# Designing an antibody Fv against a HigB family toxin

The target is a type II toxin-antitoxin system HigB family toxin from Pseudanabaena.

Target sequence: MNIIFSRKLENFYANHPKSKNLLRSWSKRIQNISPKHFVELREFFQQADQVGELTVFNIGSNYRLIAQIDYESQKIIIREVLPHKEYERSKWKKQ

Starting design, with each chain numbered sequentially: VH: EVQLVESGGGLVQPGGSLRLSCAASGYTIDDYLMNWVRQAPGKGLEWVGMIYDFFENLRYNQKFKDRFTISVDKSKNTLYLQMNSLRAEDTAVYYCARTIYSDDGAALGYWGQGTLVTVSS VL: DIQMTQSPSSLSASVGDRVTITCRASKTVLNYLAWYQQKPGKAPKLLIYSASSLHSGVPSRFSGSGSGTDFTLTISSLQPEDFATYYCQQLWDIPYTFGQGTKVEIK

A model of the two together, with the target as the first chain:
Amino acid sequence: MNIIFSRKLENFYANHPKSKNLLRSWSKRIQNISPKHFVELREFFQQADQVGELTVFNIGSNYRLIAQIDYESQKIIIREVLPHKEYERSKWKKQ
Amino acid sequence: EVQLVESGGGLVQPGGSLRLSCAASGYTIDDYLMNWVRQAPGKGLEWVGMIYDFFENLRYNQKFKDRFTISVDKSKNTLYLQMNSLRAEDTAVYYCARTIYSDDGAALGYWGQGTLVTVSS
Amino acid sequence: DIQMTQSPSSLSASVGDRVTITCRASKTVLNYLAWYQQKPGKAPKLLIYSASSLHSGVPSRFSGSGSGTDFTLTISSLQPEDFATYYCQQLWDIPYTFGQGTKVEIK
């Protein structure tokens, strides 16, 4: 899939250096797959979750990456990257 | 401050090869998405390709995929464009540029001065 | 490839004029559109990103609008330093294509 990077990704790993290698591993896997829908995506990311129009990835145990996926164009837009604790709080508030 | 300086341009024969360099300062080139853009004399801008080296993300304009190779040398903080099988239509000023982002958009925010490649008999 | 078509290809204007340049994409690019200014012998310079966001240090007389396929760059009161060539670029789908450019000349 084609990754559309964002300022939130850049800012996150600048402030969370331990996340960089985990994000690199995620990026590498995303680039080497072409799932046609969320069910196929979960074959590669078993813990991925669909929340409305957004897909949530585990980045190790401590981080979450929120993306918007267009399966037809094979684009994945990085919307948010945040610590797990902040994800659980924001998910409750934003939904 | 962010600075980008291209070098390695010059006169080359058709069918020849040339490697362009883009030396970055003020940041670690590996951590940002870098682009090559060219402009033929009196013509518009043409995107050549990009590399986000830390994430191993490398994309080309298909027009150039067989002849051009983009790479990064992290130890020299330098972006490269290897051009092979050069043709007259490859005559252009070649720029390197760094992508900047917003939440729902992007642009080429930092540019070098360019280096001229002339392909002529 | 997404084609980017600018209108007009060139224009002549006087200092103080309001100038409008349009850019049309052959497919939607959402807000992934940038505008650049280029003077002869110089590198392009970013003016607008995300269709409408003004880049740091760019005068407020420059503005961008639109989304999807139709975009506009406006210079509210043309200054002597604004005589240049202007390019739009989409950054939604590879290759990240530019418009053909619009040359703004002194009348």

All structures and binding changes here are computed predictions, and none has been confirmed by measurement.

## Heavy L to F at position 108, light I to E at position 94

Problem: Is any binding benefit predicted from heavy F108 with light E94?

Solution: Yes, a predicted benefit over the starting design. Position 108, in CDR-H3, has no lasting target contact with either residue. Light E94, in CDR-L3, newly grazes target N2, while heavy N57 loses its hydrogen bond to target Q31. These contacts do not explain the gain. This candidate becomes the current lead.

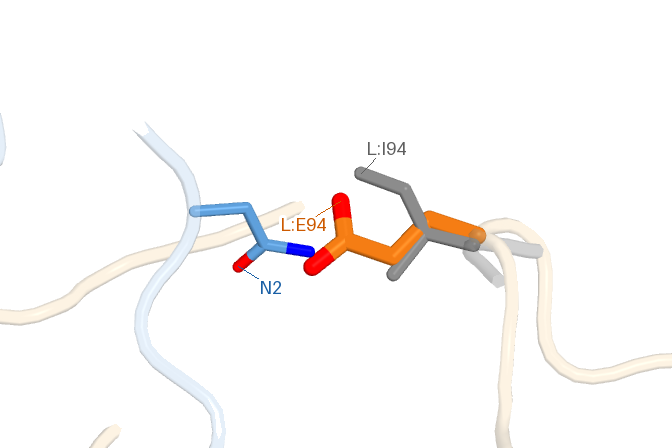
Light I to E at position 94 beside target N2, with the old side chain gray, the new one orange and target residues blue. Here and below, any dashes link polar atoms that lie close in one sampled model; the text goes by what most predictions agree on, which may be fewer bonds.

## Heavy F to P at position 54, heavy Y to W at position 101

Problem: Relative to the current lead, is the heavy P54, W101 candidate a tighter or a looser binder?

Solution: Far looser, by prediction, with no reliable pose. In the lead, F54 of CDR-H2 rests against target K20 and R24, and Y101 of CDR-H3 against target F5, S6, R7 and E10. Proline may distort its loop, or tryptophan may be too bulky. Neither is kept.

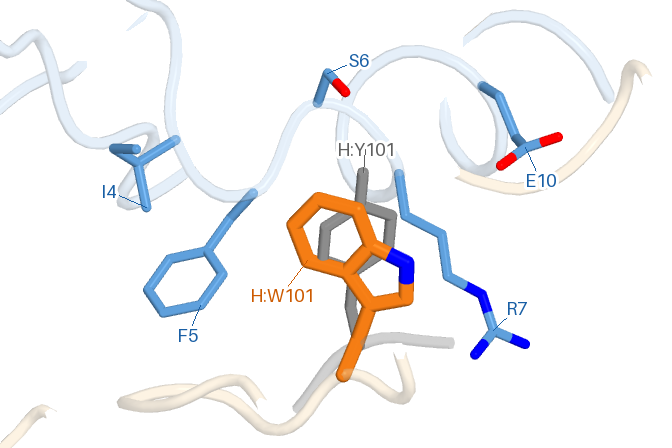
Heavy Y to W at position 101, with target I4, F5, S6, R7 and E10.

## Heavy Y to E at position 52, light Y to G at position 32

Problem: How do heavy E52 and light G32 affect affinity?

Solution: Predicted affinity falls sharply, and the model cannot place the binder with confidence. Heavy Y52 lies against target F5 and hydrogen-bonds to target Y13, while light Y32 of CDR-L1 covers target I4. Removing both rings probably leaves these hydrophobic residues poorly covered. The lead stands.

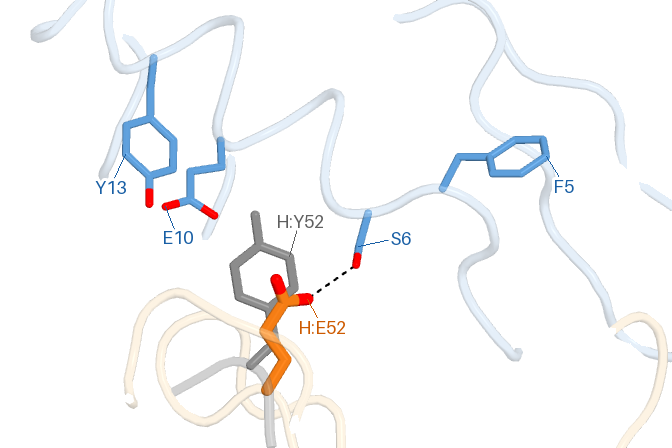
Heavy Y to E at position 52, with target F5, S6, E10 and Y13.

## Heavy F to D at position 54, heavy E to L at position 56

Problem: Any binding benefit from heavy D54 with L56?

Solution: None. The pair is a large predicted liability and yields no trustworthy pose. It removes both the F54 ring and the salt bridges from E56 to target R24 and K28. Aspartate might seem suited to this basic helix, but probably cannot replace packing along lysine and arginine carbon chains. Both are discarded.

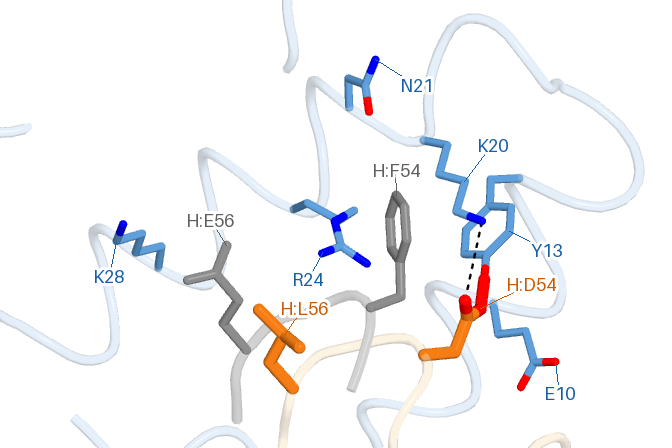
Heavy F to D at position 54 and E to L at position 56, with target K20, R24, K28 and nearby residues.

## Light W to F at position 92, light E to P at position 94

Problem: Is the light F92, P94 candidate tighter or looser than the current lead?

Solution: Much looser, in the model. W92 spans the target's strand residues K75 and I77, whereas the smaller F92 touches I4 and K75 and loses I77. P94 grazes target N2 as glutamate did. Lost hydrophobic cover or a stiffened CDR-L3 could be responsible. The lead is unchanged.

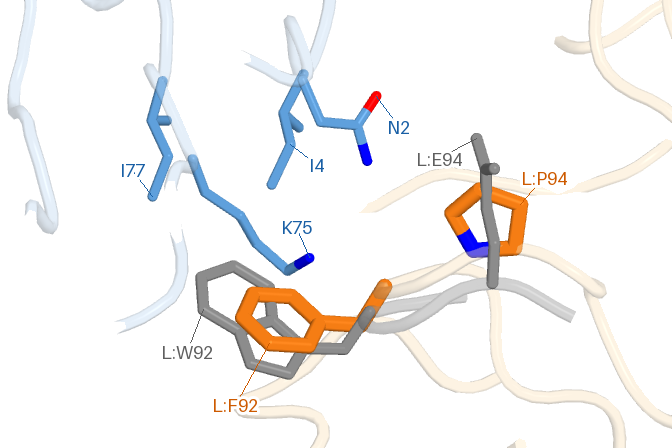
Light W to F at position 92 and E to P at position 94, with target N2, I4, K75 and I77.

## Heavy Y to W at position 52, light Y to W at position 96

Problem: What effect do heavy W52 and light W96 have on affinity?

Solution: No discernible effect is predicted. W52 trades the hydrogen bond to target Y13 for packing against target F5, E10 and Y13, suggesting that another aromatic can serve here. Light position 96 makes no steady target contact either way. Neither substitution is carried forward.

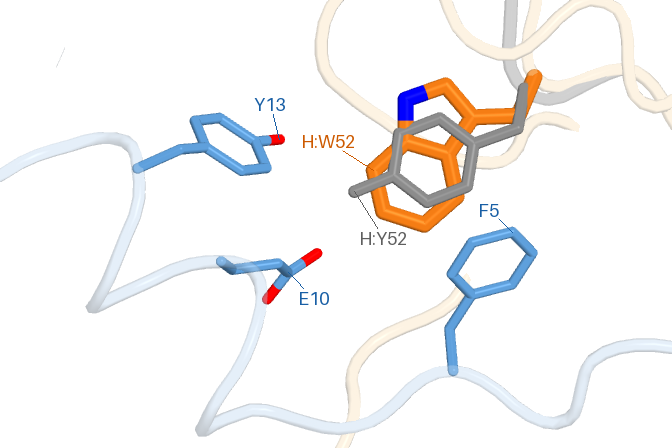
Heavy Y to W at position 52, with target F5, E10 and Y13.

## Heavy L to I at position 58, heavy Y to L at position 101

Problem: Does heavy I58 with L101 bring any binding benefit?

Solution: Yes, a predicted one. Position 58 stays clear of the target, and L101 keeps tyrosine's contacts with target F5, S6, R7 and E10. Heavy S102 gains a backbone-to-backbone hydrogen bond with target R7, and heavy D103 reaches target S6 and K8. The smaller leucine may let CDR-H3 settle closer, though its effect is not isolated. This candidate becomes the current lead.

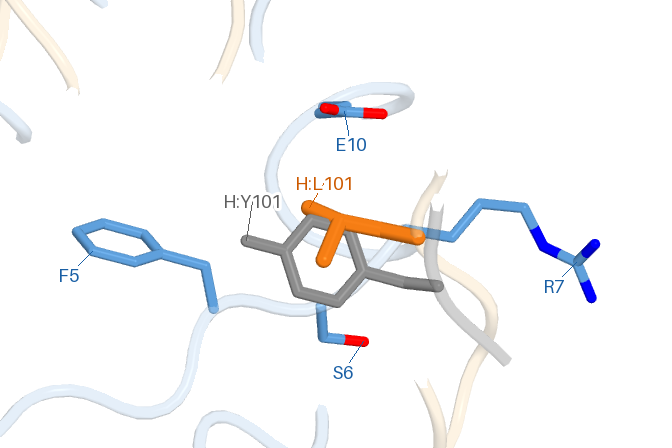
Heavy Y to L at position 101, with target F5, S6, R7 and E10.

## Heavy F to W at position 55, light D to H at position 93

Problem: Do heavy W55 and light H93 make a tighter or a looser binder?

Solution: A far looser one is predicted. F55 nestles among target F5, L9, Y13, L23, R24 and S27, and the larger W55 loses F5. Light H93 replaces a salt bridge to target K75 with a hydrogen bond. Poorer fit and lost charge pairing may both matter. Neither is kept.

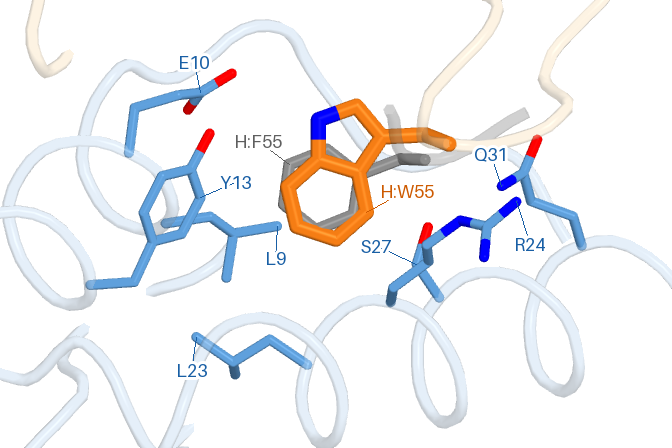
Heavy F to W at position 55, with target L9, Y13, L23, R24, S27 and nearby residues.

## Heavy F to Y at position 55, light W to L at position 92

Problem: How does affinity respond to heavy Y55 with light L92?

Solution: Computed affinity drops steeply, and no dependable pose emerges. Tyrosine would bring a hydroxyl into the largely hydrophobic pocket around F55, possibly without room or a partner. Leucine may be too small to span target K75 and I77 as W92 does. The lead holds.

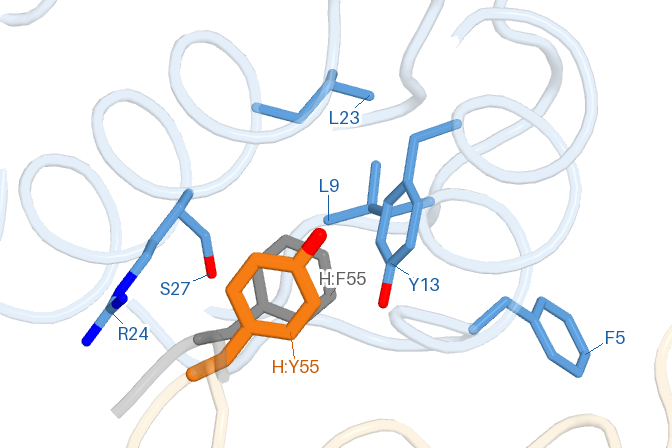
Heavy F to Y at position 55, with target F5, L9, Y13, L23, R24 and S27.

## Heavy L to G at position 33, heavy F to W at position 55

Problem: Any binding benefit from heavy G33 with W55?

Solution: None. The pair is a predicted liability. Glycine gives up the contact that L33, in CDR-H1, makes with target F5. W55 keeps F5 this time but loses target Y13 and R24. Tryptophan thus misses part of the pocket in both its candidates, suggesting that phenylalanine fits better. Both substitutions are dropped.

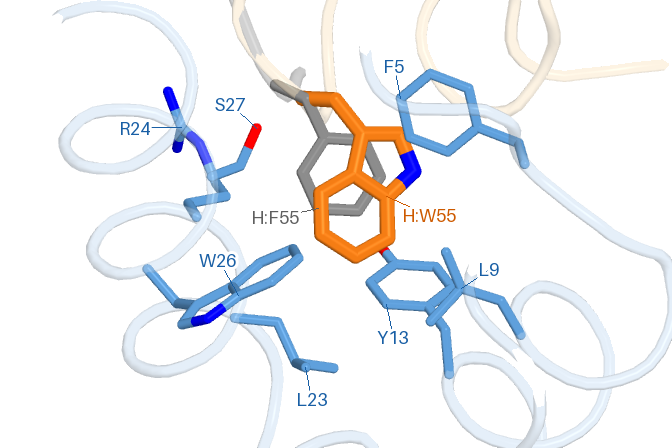
Heavy F to W at position 55, with target F5, L9, Y13, L23, R24, W26 and S27.

## Heavy F to Y at position 54, heavy S to G at position 102

Problem: Is the heavy Y54, G102 candidate tighter or looser than the current lead?

Solution: Far looser, by prediction, and its pose is uncertain. Y54 adds only a hydroxyl to the ring lying on target K20 and R24. Glycine could still form the backbone bond to target R7, but may make CDR-H3 too flexible. The cause is unresolved, and the lead stands.

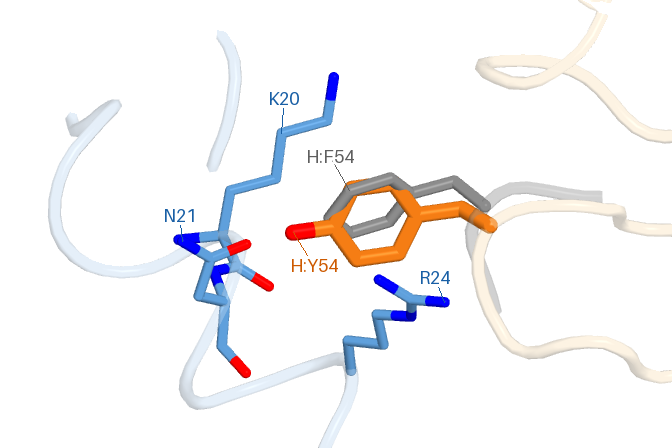
Heavy F to Y at position 54, overlaid on the lead's pose, with target K20, N21 and R24.

## Heavy Y to K at position 32, light Y to F at position 32

Problem: What do heavy K32 and light F32 do to affinity?

Solution: Predicted affinity decreases. Heavy K32 turns a faint contact with target E10 into a salt bridge, and light F32 touches target F5 as well as I4. However, heavy F55 and E56 lose contacts with target R24, which pairs with heavy D31 instead. That rearrangement may outweigh the gains. The candidate is set aside.

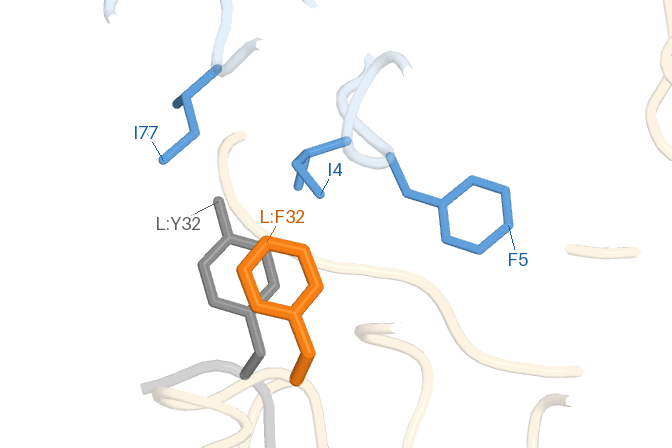
Light Y to F at position 32, with target I4, F5 and I77.

## Heavy Y to K at position 32, heavy N to Y at position 57

Problem: Is there any binding benefit from heavy K32 with Y57?

Solution: Yes, a benefit is predicted. K32 only brushes target E10 here. Y57 keeps asparagine's contacts with target F5 and Q31, and adds packing on target I3 and a hydrogen bond to its backbone. Heavy D31 also engages target Y13 more fully. Tyrosine's longer reach is a plausible cause, though untested alone. This candidate becomes the current lead.

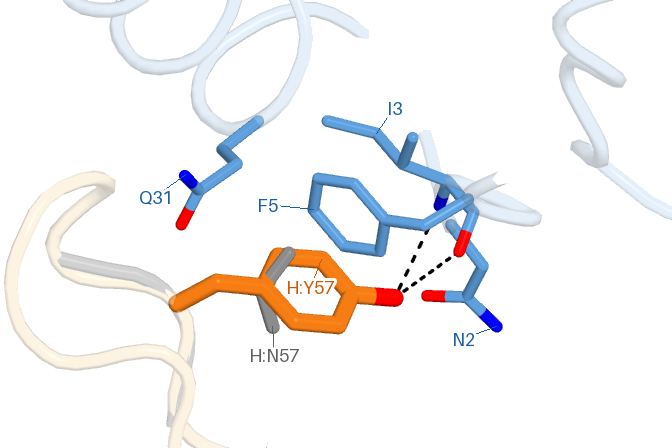
Heavy N to Y at position 57, with target N2, I3, F5 and Q31.

## Heavy D to S at position 31, heavy L to Y at position 33

Problem: Does heavy S31 with Y33 bind more tightly or more loosely than the current lead?

Solution: Much more loosely, in the model. Serine forfeits the D31 salt bridge to target K20 and its hydrogen bonds to target Y13. Y33 still touches target F5, but heavy Y52 and F55 no longer do, suggesting that the larger ring crowds them out. Neither is kept.

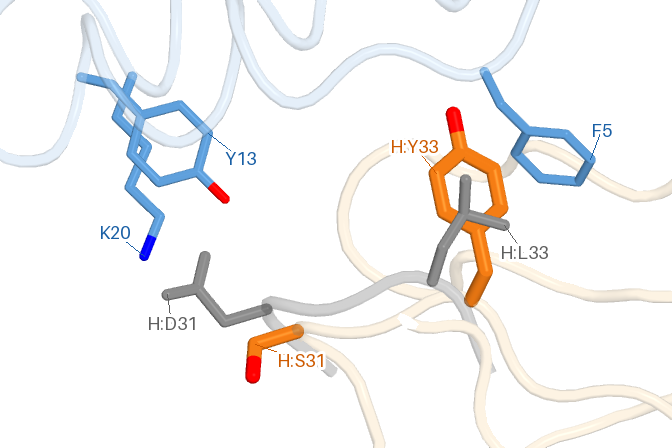
Heavy D to S at position 31 and L to Y at position 33, with target F5, Y13 and K20.

## Heavy Y to V at position 52, heavy Y to H at position 57

Problem: How is affinity affected by heavy V52 with H57?

Solution: Predicted affinity decreases greatly. V52 loses both target F5 and Y13. H57 hydrogen-bonds to target Q31 but gives up target I3 and F5. Both side chains seem too short to cover F5. The lead is retained.

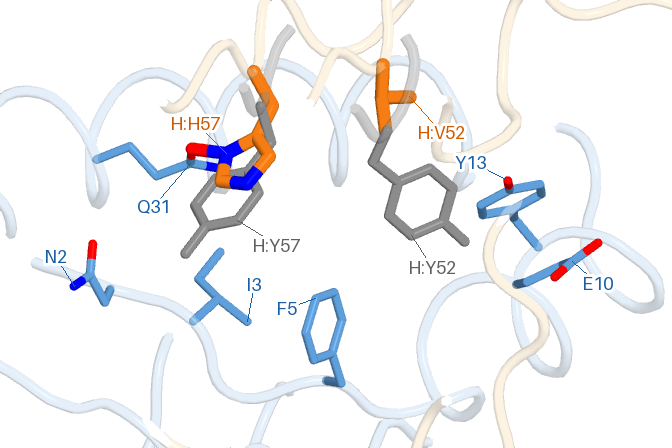
Heavy Y to V at position 52 and Y to H at position 57, with target I3, F5, Y13, Q31 and nearby residues.

## Heavy S to N at position 102, light Y to D at position 32

Problem: Any binding benefit from heavy N102 with light D32?

Solution: None. The pair is a major predicted liability. N102 loses the backbone bond to target R7, and neighboring D103 slips off target K8. Light D32 loses target I4, a hydrophobic residue ill suited to a charged partner. Both are discarded.

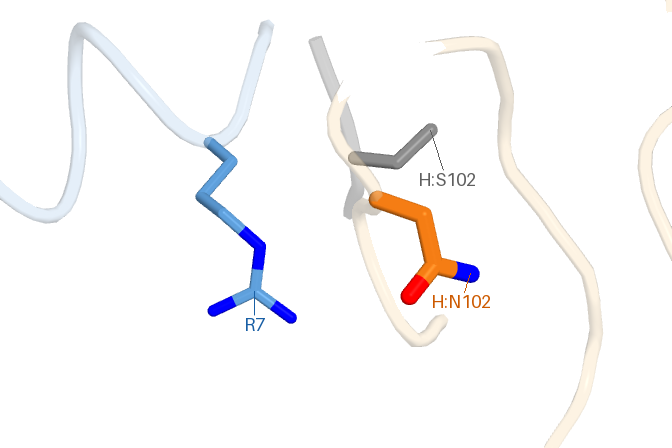
Heavy S to N at position 102, with target R7.

## What the target wants from a binder

The best design carries heavy K32, Y57, I58, L101 and F108 and light E94. It has a confidently modelled interface and is predicted to bind far better than the starting design.

Final sequence: VH: EVQLVESGGGLVQPGGSLRLSCAASGYTIDDKLMNWVRQAPGKGLEWVGMIYDFFEYIRYNQKFKDRFTISVDKSKNTLYLQMNSLRAEDTAVYYCARTILSDDGAAFGYWGQGTLVTVSS VL: DIQMTQSPSSLSASVGDRVTITCRASKTVLNYLAWYQQKPGKAPKLLIYSASSLHSGVPSRFSGSGSGTDFTLTISSLQPEDFATYYCQQLWDEPYTFGQGTKVEIK

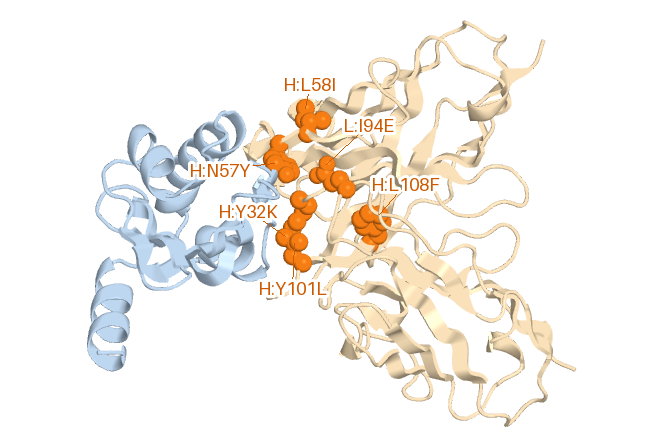
The final complex, with the target pale blue, the binder pale orange and side chains that differ from the start as orange spheres.

Because substitutions came in pairs, preferences at single positions are inferences. The predictions favor hydrophobic cover around target F5, from heavy L33, an aromatic at heavy 52, F55 in the adjoining pocket, Y57 reaching target I3, and a compact L101. They also favor heavy F54 along target K20 and R24, light Y32 on target I4, and light W92 across target K75 and I77.

Around this core, the favored design pairs acids with the target's basic residues: heavy D31 with K20, heavy E56 with K28, heavy D103 with R7 and K8, and light D93 with K75. Heavy S102 adds a backbone bond to target R7.

The predictions argue against enlarging heavy 33, 55 or 101, replacing heavy F54 or S102, swapping the contacting rings for small or charged residues, and removing those acids.